# A nanobody against bacterial holo-[acyl-carrier-protein] synthase

The target was bacterial holo-[acyl-carrier-protein] synthase: MPLGIGIDIIEISRISQAVKKYGQSFLQRVFTDQEIAYCRTAKAFRYPELAVRFAAKEAYAKAVGTGINGRLGWKDIEVTNNRQGQPFLVIKKKLRRHVLLSLSHSREYAVASVYVTK

The starting nanobody, numbered sequentially along its chain, was: QVQLQESGGGLVQAGGSLTLSCAVSGLTSSVFAMGWFRQAPGKEREFVAAINLISGRTYYTDSVKGRFTISRDNAKNTVFLQMNSLKPEDTAVYYCAARGLGDGMNVSRLENYAYWGQGTQVTVSS

Co-folded model of the target and the binder:
């Protein structure tokens, strides 16, 4: 895979509004069961965490380019966390050590950056 | 089922403007992105513009950047393509297309769109 970088930023409210309007239809089409479980609280969702995961999927798609043969779906790109809470990408159920991920958010915005080293 | 109906095509002189509309009906809750494609006589259908309805992000092919604007009416399920500074090379049948969030994140690929309109002719005379 060639070297690549991708960045994406999204308003957190776009994700919260999509969850309010579409519910499980939106959640289950974009996020894996593990991602949904990680972001669910007793009463609702951690919307900044959903939003950074949405941005991470977009950032990865940008980093590898839209010209890849074969299909790349939203749920093929999974954000997971180690015991220390550090985020990593799993692509088509395979951990990719050459894919680096950084996530951040403020009150209103979520950002993700992806760097592909090989 | 999702149904798409284009309107707004026609004949216009070079340098002119047209606005295409695409009305979306049916099970619209399954639509997460919309695009415009065009096909000139004897050529393959090509990507023009798209909008992701969740993120609001827009995409354009290089030849239309700065001249065309894709937008949506949030109150109605309608997507627009504002075409300014039209050139004879823009002459084509323009198709509206819609997709869900299934496989394929690339908004510029025809095969990622499940629903298509019948097309509207745009003719730009010199």
């Amino acid at each position: 895979m060639p070297l690549g970088i991708g960045i994406d930023i999204i308003e957190i409210s776009r994700i919260s509004q999509a969850v309010k309007k579409y519910g499980q239809s939106f959640l289950q089409r974009v996020f894996t069961d593990q991602e949904i479980a990680y972001c669910r609280t007793a009463k609702a969702f951690r919307y900044p965490e959903l939003a950074v995961r949405f941005a991470a999927k977009e950032a990865y798609a940008k980093a590898v380019g839209t010209g890849i043969n074969g299909r790349l779906g939203w749920k093929d790109i999974e954000v997971t966390n180690n015991r220390q809470g550090q985020p990593f990408l799993v692509i088509k159920k395979k951990l990719r050590r050459h894919v680096l991920l950084s996530l951040s958010h403020s009150r209103e915005y979520a950002v993700a950056s992806v760097y592909v080293t090989k | 089922q999702v149904q798409l109906q284009e309107s707004g095509g026609g004949l216009v002189q070079a340098g002119g403007s047209l606005t295409l509309s695409c009305a979306v009906s049916g099970l619209t809750s399954s639509v997460f992105a919309m695009g415009w494609f065009r096909q000139a006589p004897g050529k393959e259908r090509e990507f023009v513009a798209a909008i992701n309805l969740i993120s609001g992000r827009t995409y354009y092919t290089d030849s239309v950047k700065g001249r065309f604007t894709i937008s949506r009416d949030n109150a109605k399920n309608t997507v627009f393509l504002q075409m300014n500074s039209l050139k004879p090379e823009d002459t084509a049948v323009y198709y509206c297309a819609a997709r869900g969030l299934g496989d394929g994140m690339n908004v510029s690929r025809l095969e990622n769109y499940a629903y298509w309109g019948q097309g509207t002719q745009v003719t730009v005379s010199s």

All structures and outcomes described here were computed from predicted models of the interface, not measured.

## The CDR1 and CDR2 contacts

The first candidate changed the nanobody's Ser55 to Pro, Gly102 to Gln and Asn112 to Ser, and it ranked far below the starting design. Ser55 had made a backbone hydrogen bond with target Arg14, while the other two only grazed the target. The candidate could not be placed reliably on the target. Proline may have distorted CDR2, but its effect could not be separated from the others.

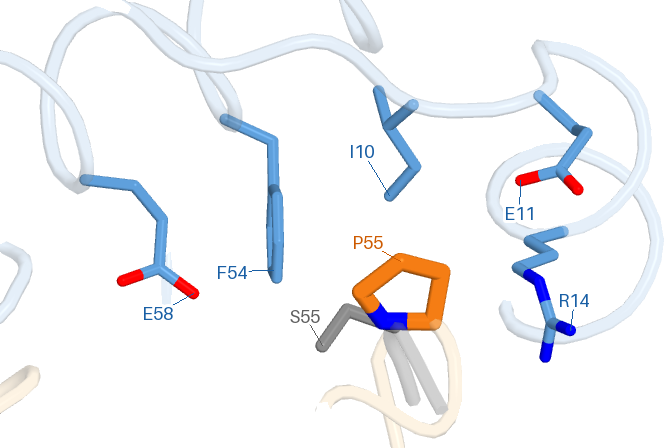
Ser55 to Pro, overlaid on the earlier pose, with the old side chain gray, the new one orange, and target residues including Ile10, Arg14 and Glu58 blue. In every panel, a dashed line is a polar contact in that particular model; only those that persist from model to model count as bonds in the text.

Changing Ser30 to Tyr reduced predicted binding. The serine had formed a backbone hydrogen bond with target Arg29. A bulky ring may have fitted poorly there, though the new pose was too uncertain to tell.

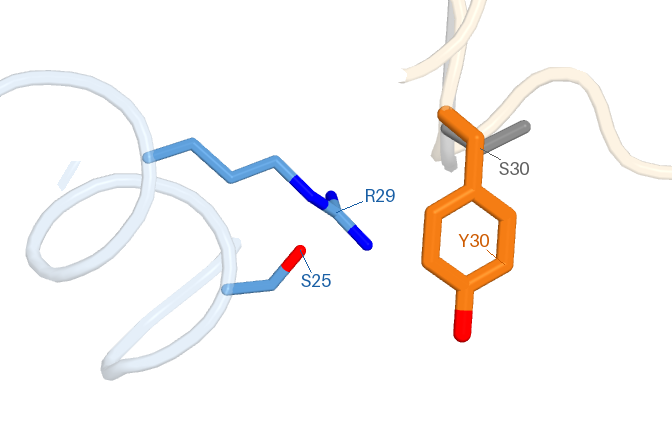
Ser30 to Tyr, beside target Ser25 and Arg29.

Phe32 to Asp with Ile54 to Phe ranked much lower. Phe32 had rested against target Tyr22, and Ile54 against target Ala18, Phe26 and Phe54. No dependable pose emerged, but either a new charge or extra bulk could have upset this largely hydrophobic packing.

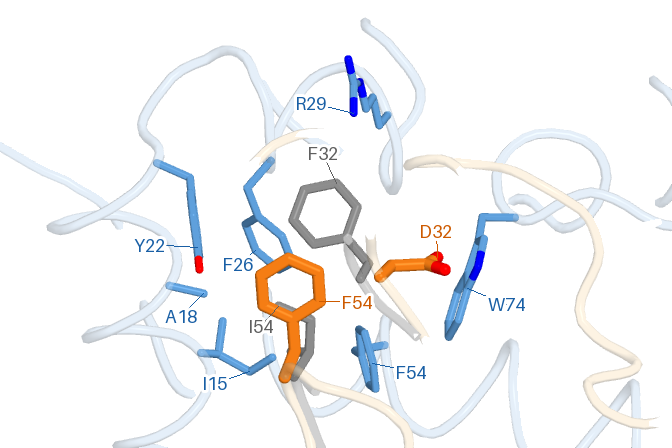
Ile54 to Phe and Phe32 to Asp, overlaid near target Tyr22, Phe26 and Phe54.

## CDR3 and the neighboring loops

Together, Gly56 to Asp, Met105 to Asp and Asn106 to His greatly reduced predicted binding. Met105 had nestled among target Lys57, Ala61, Leu72, Gly73, Trp74 and Ile77. Asn106 had hydrogen-bonded to the backbone of target Thr66, and Gly56 had brushed target Arg14. Burying a carboxylate in the methionine's mostly nonpolar pocket would probably be costly, although no reliable model showed this.

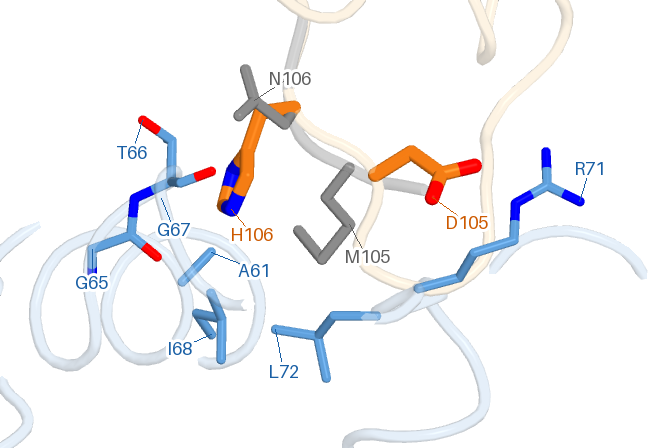
Met105 to Asp and Asn106 to His, overlaid near target Ala61, Thr66 and Leu72.

A candidate carrying Leu101 to Ile and Met105 to Leu ranked lower. Leu101 had lain against target Phe26, Val30 and Trp74, and the new contacts could not be trusted. Since both replacements were hydrophobic, shape seemed to matter at one or both positions.

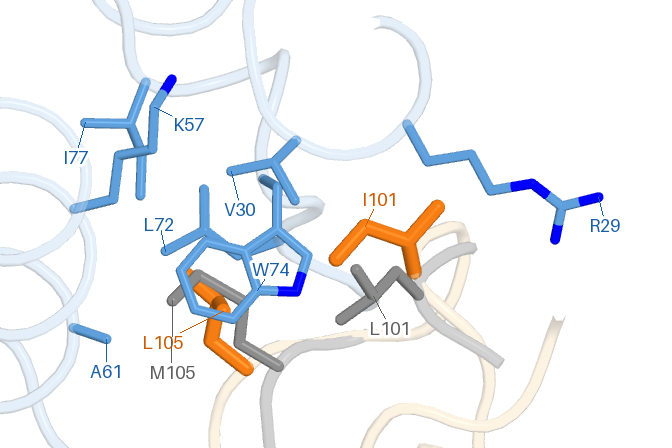
Met105 to Leu and Leu101 to Ile, with target Val30, Ala61, Leu72 and Trp74.

With Phe32 to Thr and Gly102 to Thr, predicted binding fell. The pose was uncertain, so the cause could have been the loss of the ring beside target Tyr22, or of glycine's flexibility in CDR3.

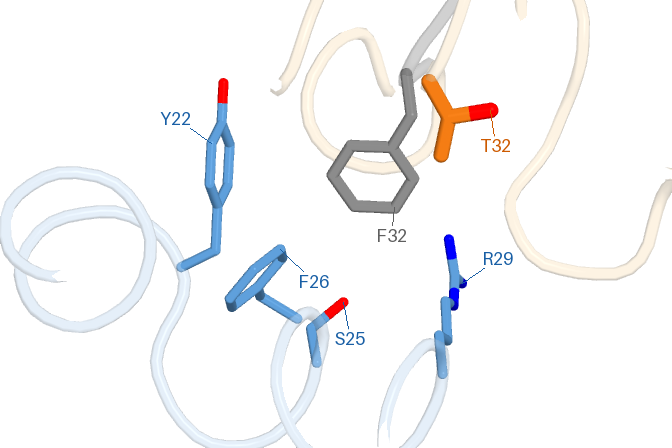
Phe32 to Thr, overlaid near target Tyr22 and Phe26.

Ser55 to Asp, made alone, ranked lower. No convincing pose showed what became of the backbone bond to target Arg14. Despite that arginine's positive charge, nearby target Asp8 and Glu58 may have made an acid unwelcome.

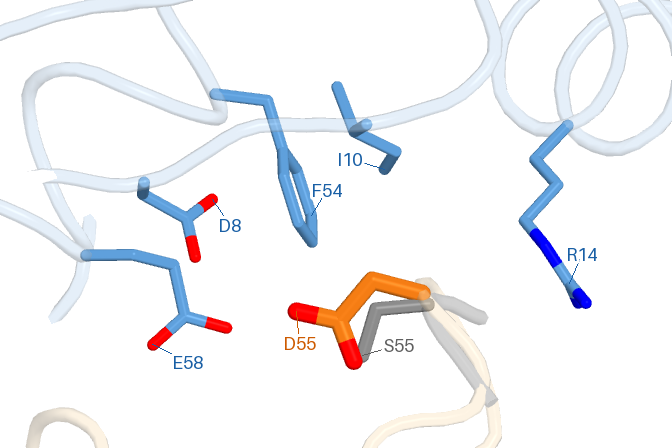
Ser55 to Asp, overlaid near target Asp8, Arg14 and Glu58.

Leu101 to Phe improved predicted binding, and this candidate became the working design. The ring kept leucine's contacts with target Val30 and Trp74 and met target Arg29 in place of Phe26, which the nanobody's Phe32 now touched. A broad aromatic face probably covered this patch more fully.

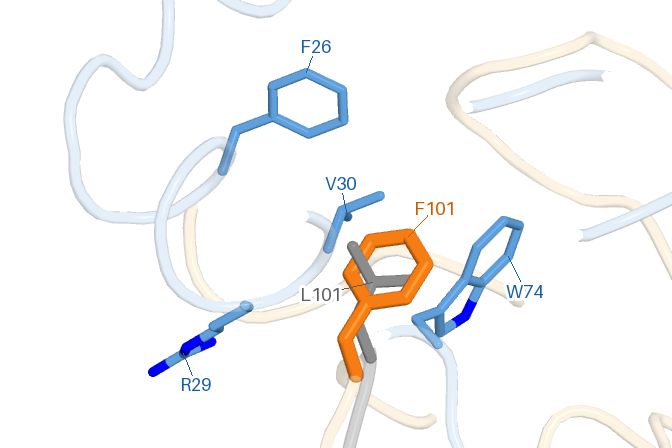
Leu101 to Phe, among target Phe26, Arg29, Val30 and Trp74.

Ser30 to Lys with Phe101 to His ranked below the working design. Position 30 only skimmed target Arg29 before and after. His101 still touched target Val30 and Trp74 and added a backbone hydrogen bond with the latter, but lost target Arg29. The nanobody's Asp103 also lost its salt bridge to target Arg71. The smaller, more polar ring may have suited the patch less well.

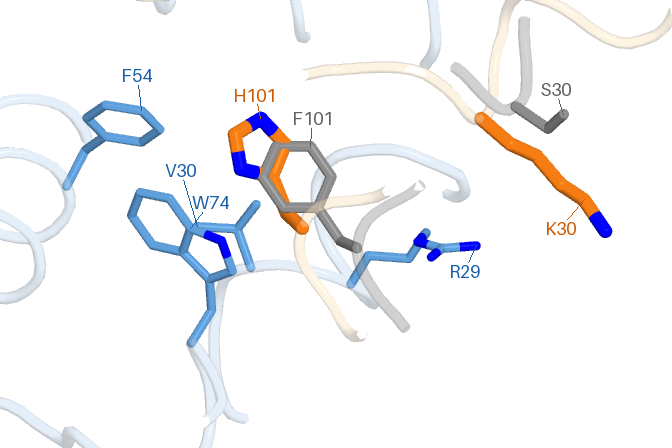
Phe101 to His and Ser30 to Lys, with target Arg29, Val30 and Trp74.

## In and around the contact surface

Ala114 to Lys ranked higher and was carried forward. Neither residue made lasting contact with the target, and the nanobody's Phe32 lost its packing on target Phe26. The contacts did not explain the gain.

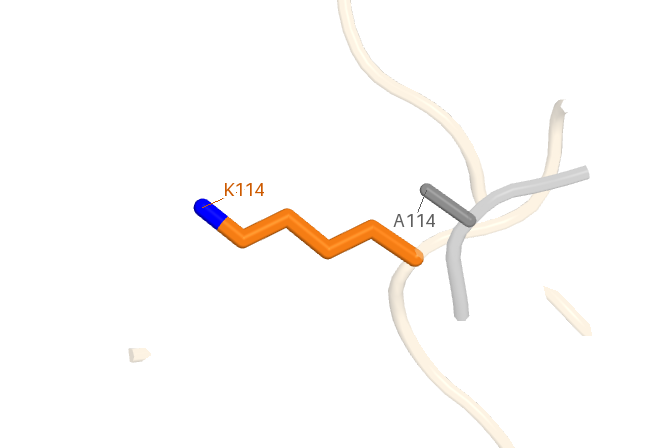
Ala114 to Lys, with no target residue close enough to draw.

Combining Ser29 to Glu, Met105 to Gln and Arg109 to Ile sharply reduced predicted binding. Of the three original residues, only Met105 had been closely engaged. A polar amide in its pocket was therefore the likeliest cause, though the complex could not be modelled with confidence.

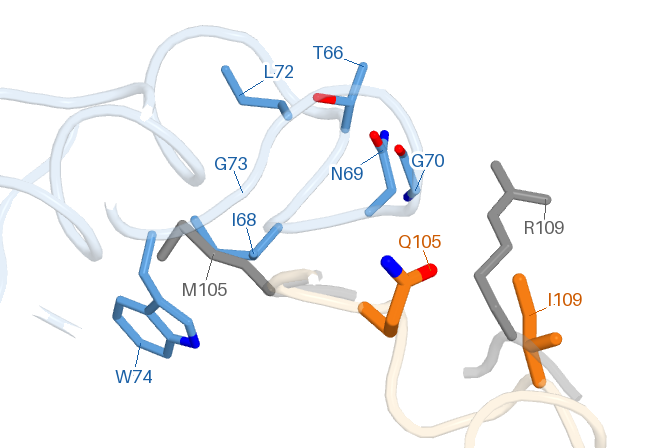
Met105 to Gln and Arg109 to Ile, near target Gly70, Leu72 and Trp74.

Asn106 to Leu lowered the ranking. By now the asparagine only brushed target Asn69, and leucine made similarly faint contact with target Gly65 and Leu72. Hydrophobicity without close packing apparently brought no benefit.

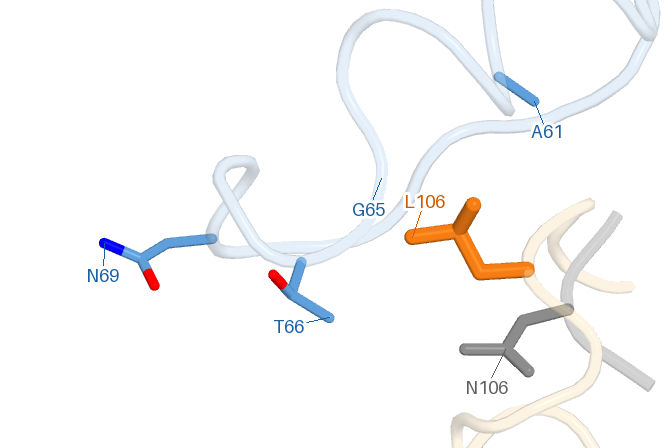
Asn106 to Leu, near target Gly65, Thr66 and Asn69.

Val31 to Ile and Arg99 to Ile together improved predicted binding, and both joined the working design. Neither isoleucine steadily touched the target. Elsewhere in the nanobody, Asn52 gained a hydrogen bond to target Glu58 and Ser55 settled against target Ile10, while Ile54 lost packing on target Ala18 and Tyr22, and Met105 on target Leu72. The effect may have been indirect, through the way the loops sat.

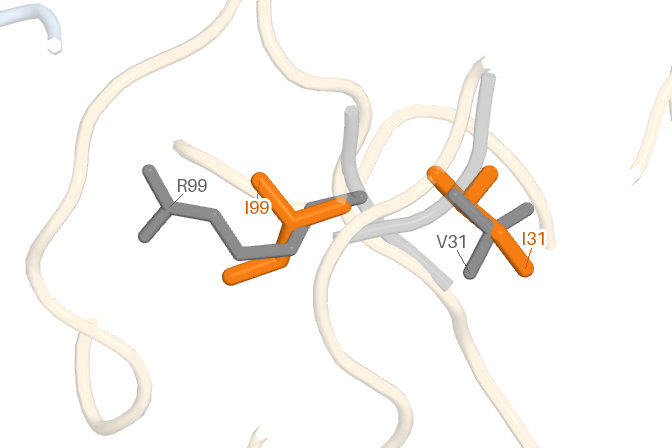
Val31 to Ile and Arg99 to Ile, with the old nanobody overlaid on the new pose and no target residue close enough to draw.

## Across the three loops

The candidate with Asn52 to Arg, Ile54 to Tyr and Arg109 to Leu ranked lower. Arg52 formed a salt bridge with target Glu58, Tyr54 added packing on target Ile10 and Ile15, and Leu109 made no steady contact. However, the nanobody's Ser55 lost its hold on target Ile10 and Arg14, and its Arg57 lost a salt bridge to target Asp8. The larger side chains seemed to gain contacts at their neighbors' expense.

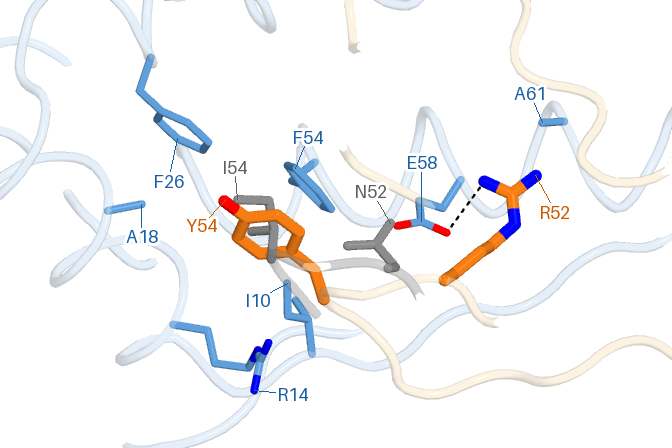
Ile54 to Tyr and Asn52 to Arg, with target Ile10, Phe26, Phe54 and Glu58.

Ser29 to Phe with Asn106 to Ser reduced predicted binding. Phe29 lay against target Tyr22, Ser25 and Arg29 but gave up a backbone hydrogen bond with that arginine. Ser106 lost the light contact with target Gly65 and Thr66, and the nanobody's Arg72 came near the similarly charged target Arg14. Any of these could have outweighed the added packing.

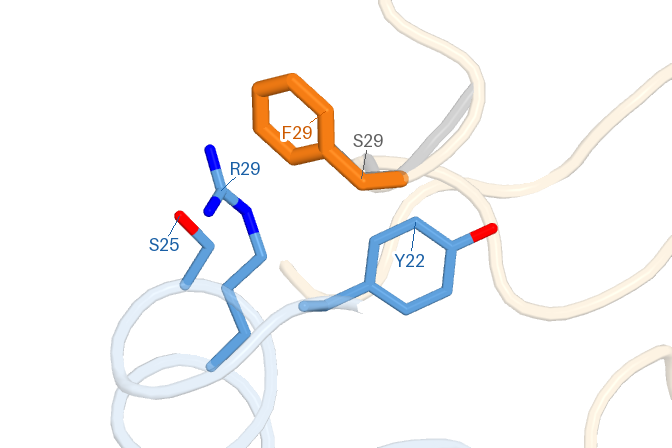
Ser29 to Phe, beside target Tyr22, Ser25 and Arg29.

Gly102 to Glu with Val107 to Leu left predicted binding essentially unchanged, and the pair was not kept. Glycine's backbone hydrogen bond with target Arg71 gave way to glancing contacts with target Arg29 and Arg71, while position 107 remained unengaged.

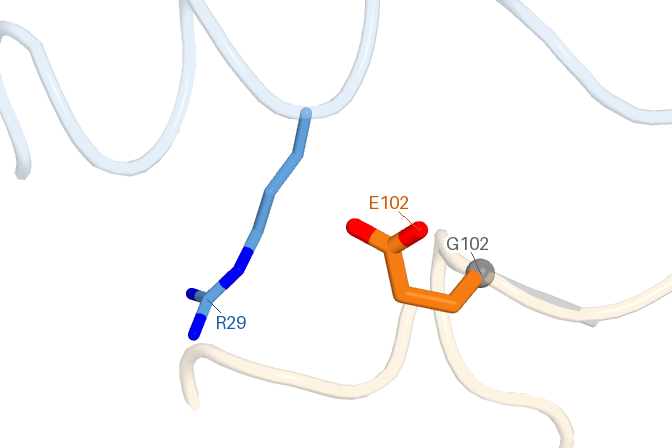
Gly102 to Glu, near target Arg29.

Ile54 to Val, Gly102 to Glu and Asn106 to Tyr ranked higher as a set and entered the working design. Val54 preserved the contacts with target Arg14, Phe26 and Phe54, and Glu102 kept the backbone bond with target Arg71. Where asparagine had hardly touched, Tyr106 packed against target Ala61, Gly65, Ile68 and Leu72 and hydrogen-bonded to the backbone of that alanine. Its ring and hydroxyl offered a plausible reason for the gain, but no candidate tested it alone.

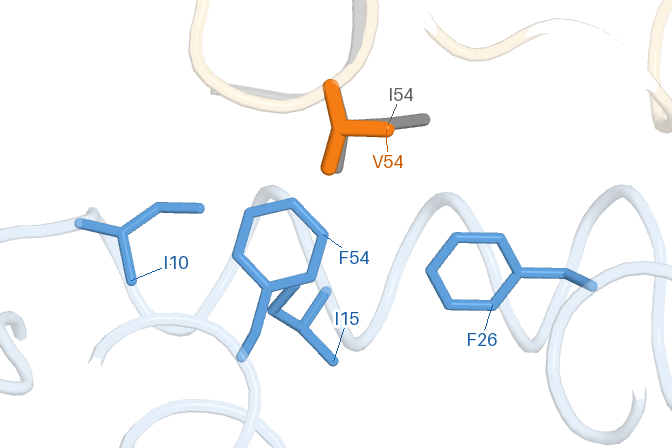
Ile54 to Val, among target Ile10, Ile15, Phe26 and Phe54.

Changing Phe101 to Ile greatly reduced predicted binding. The ring had spanned target Phe26, Arg29, Val30 and Trp74, of which isoleucine reached only Arg29. The nanobody's Asn52 also lost its bond to target Glu58. A short side chain branched near the backbone apparently could not cover the patch.

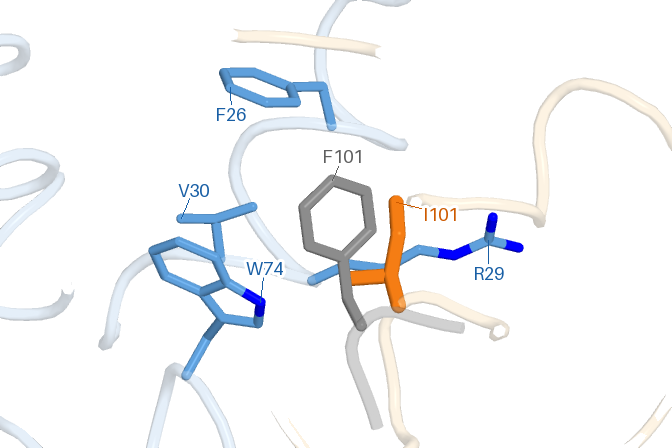
Phe101 to Ile, with target Phe26, Arg29, Val30 and Trp74.

## The interface as a whole

The best design ranked far above the start and carried Val31 to Ile, Ile54 to Val, Arg99 to Ile, Leu101 to Phe, Gly102 to Glu, Asn106 to Tyr and Ala114 to Lys.

Its sequence was: QVQLQESGGGLVQAGGSLTLSCAVSGLTSSIFAMGWFRQAPGKEREFVAAINLVSGRTYYTDSVKGRFTISRDNAKNTVFLQMNSLKPEDTAVYYCAAIGFEDGMYVSRLENYKYWGQGTQVTVSS

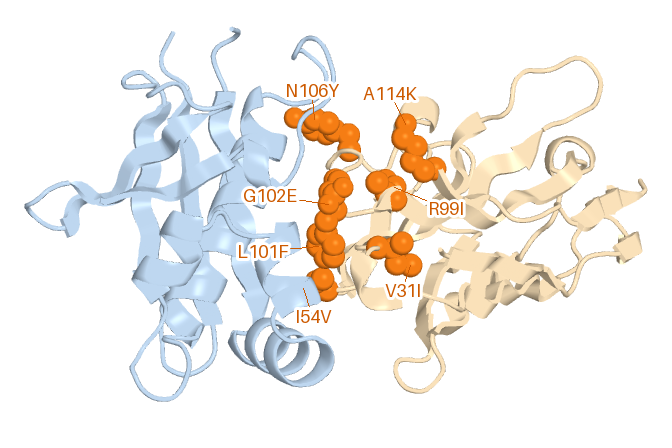
The whole final complex, with the target pale blue, the nanobody pale orange, and side chains that differ from the start as orange spheres.

The predictions favored a hydrophobic core built from CDR3. The clearest preference was for phenylalanine at position 101, over target Phe26, Arg29, Val30 and Trp74. Methionine at 105 filled the pocket around target Ala61, Leu72 and Ile77, and tyrosine at 106 combined packing with a hydrogen bond, although the support for both came from combined changes.

In CDR2, the models favored a modest aliphatic side chain at 54 against target Phe26 and Phe54, serine at 55 beside target Arg14, and polar partners for the target's acids: Asn52 for target Glu58, and Arg57 for target Asp8 and Glu58. In CDR1 they favored keeping the small serines at 29 and 30 and the aromatic ring at 32. Lys114 and the pair Ile31 and Ile99 improved predicted binding without steady contact.

Single changes argued against tyrosine at 30, aspartate at 55, isoleucine at 101 and leucine at 106. With less certainty, the predictions also discouraged bulky aromatics at 54 and polar replacements at 32 or 105.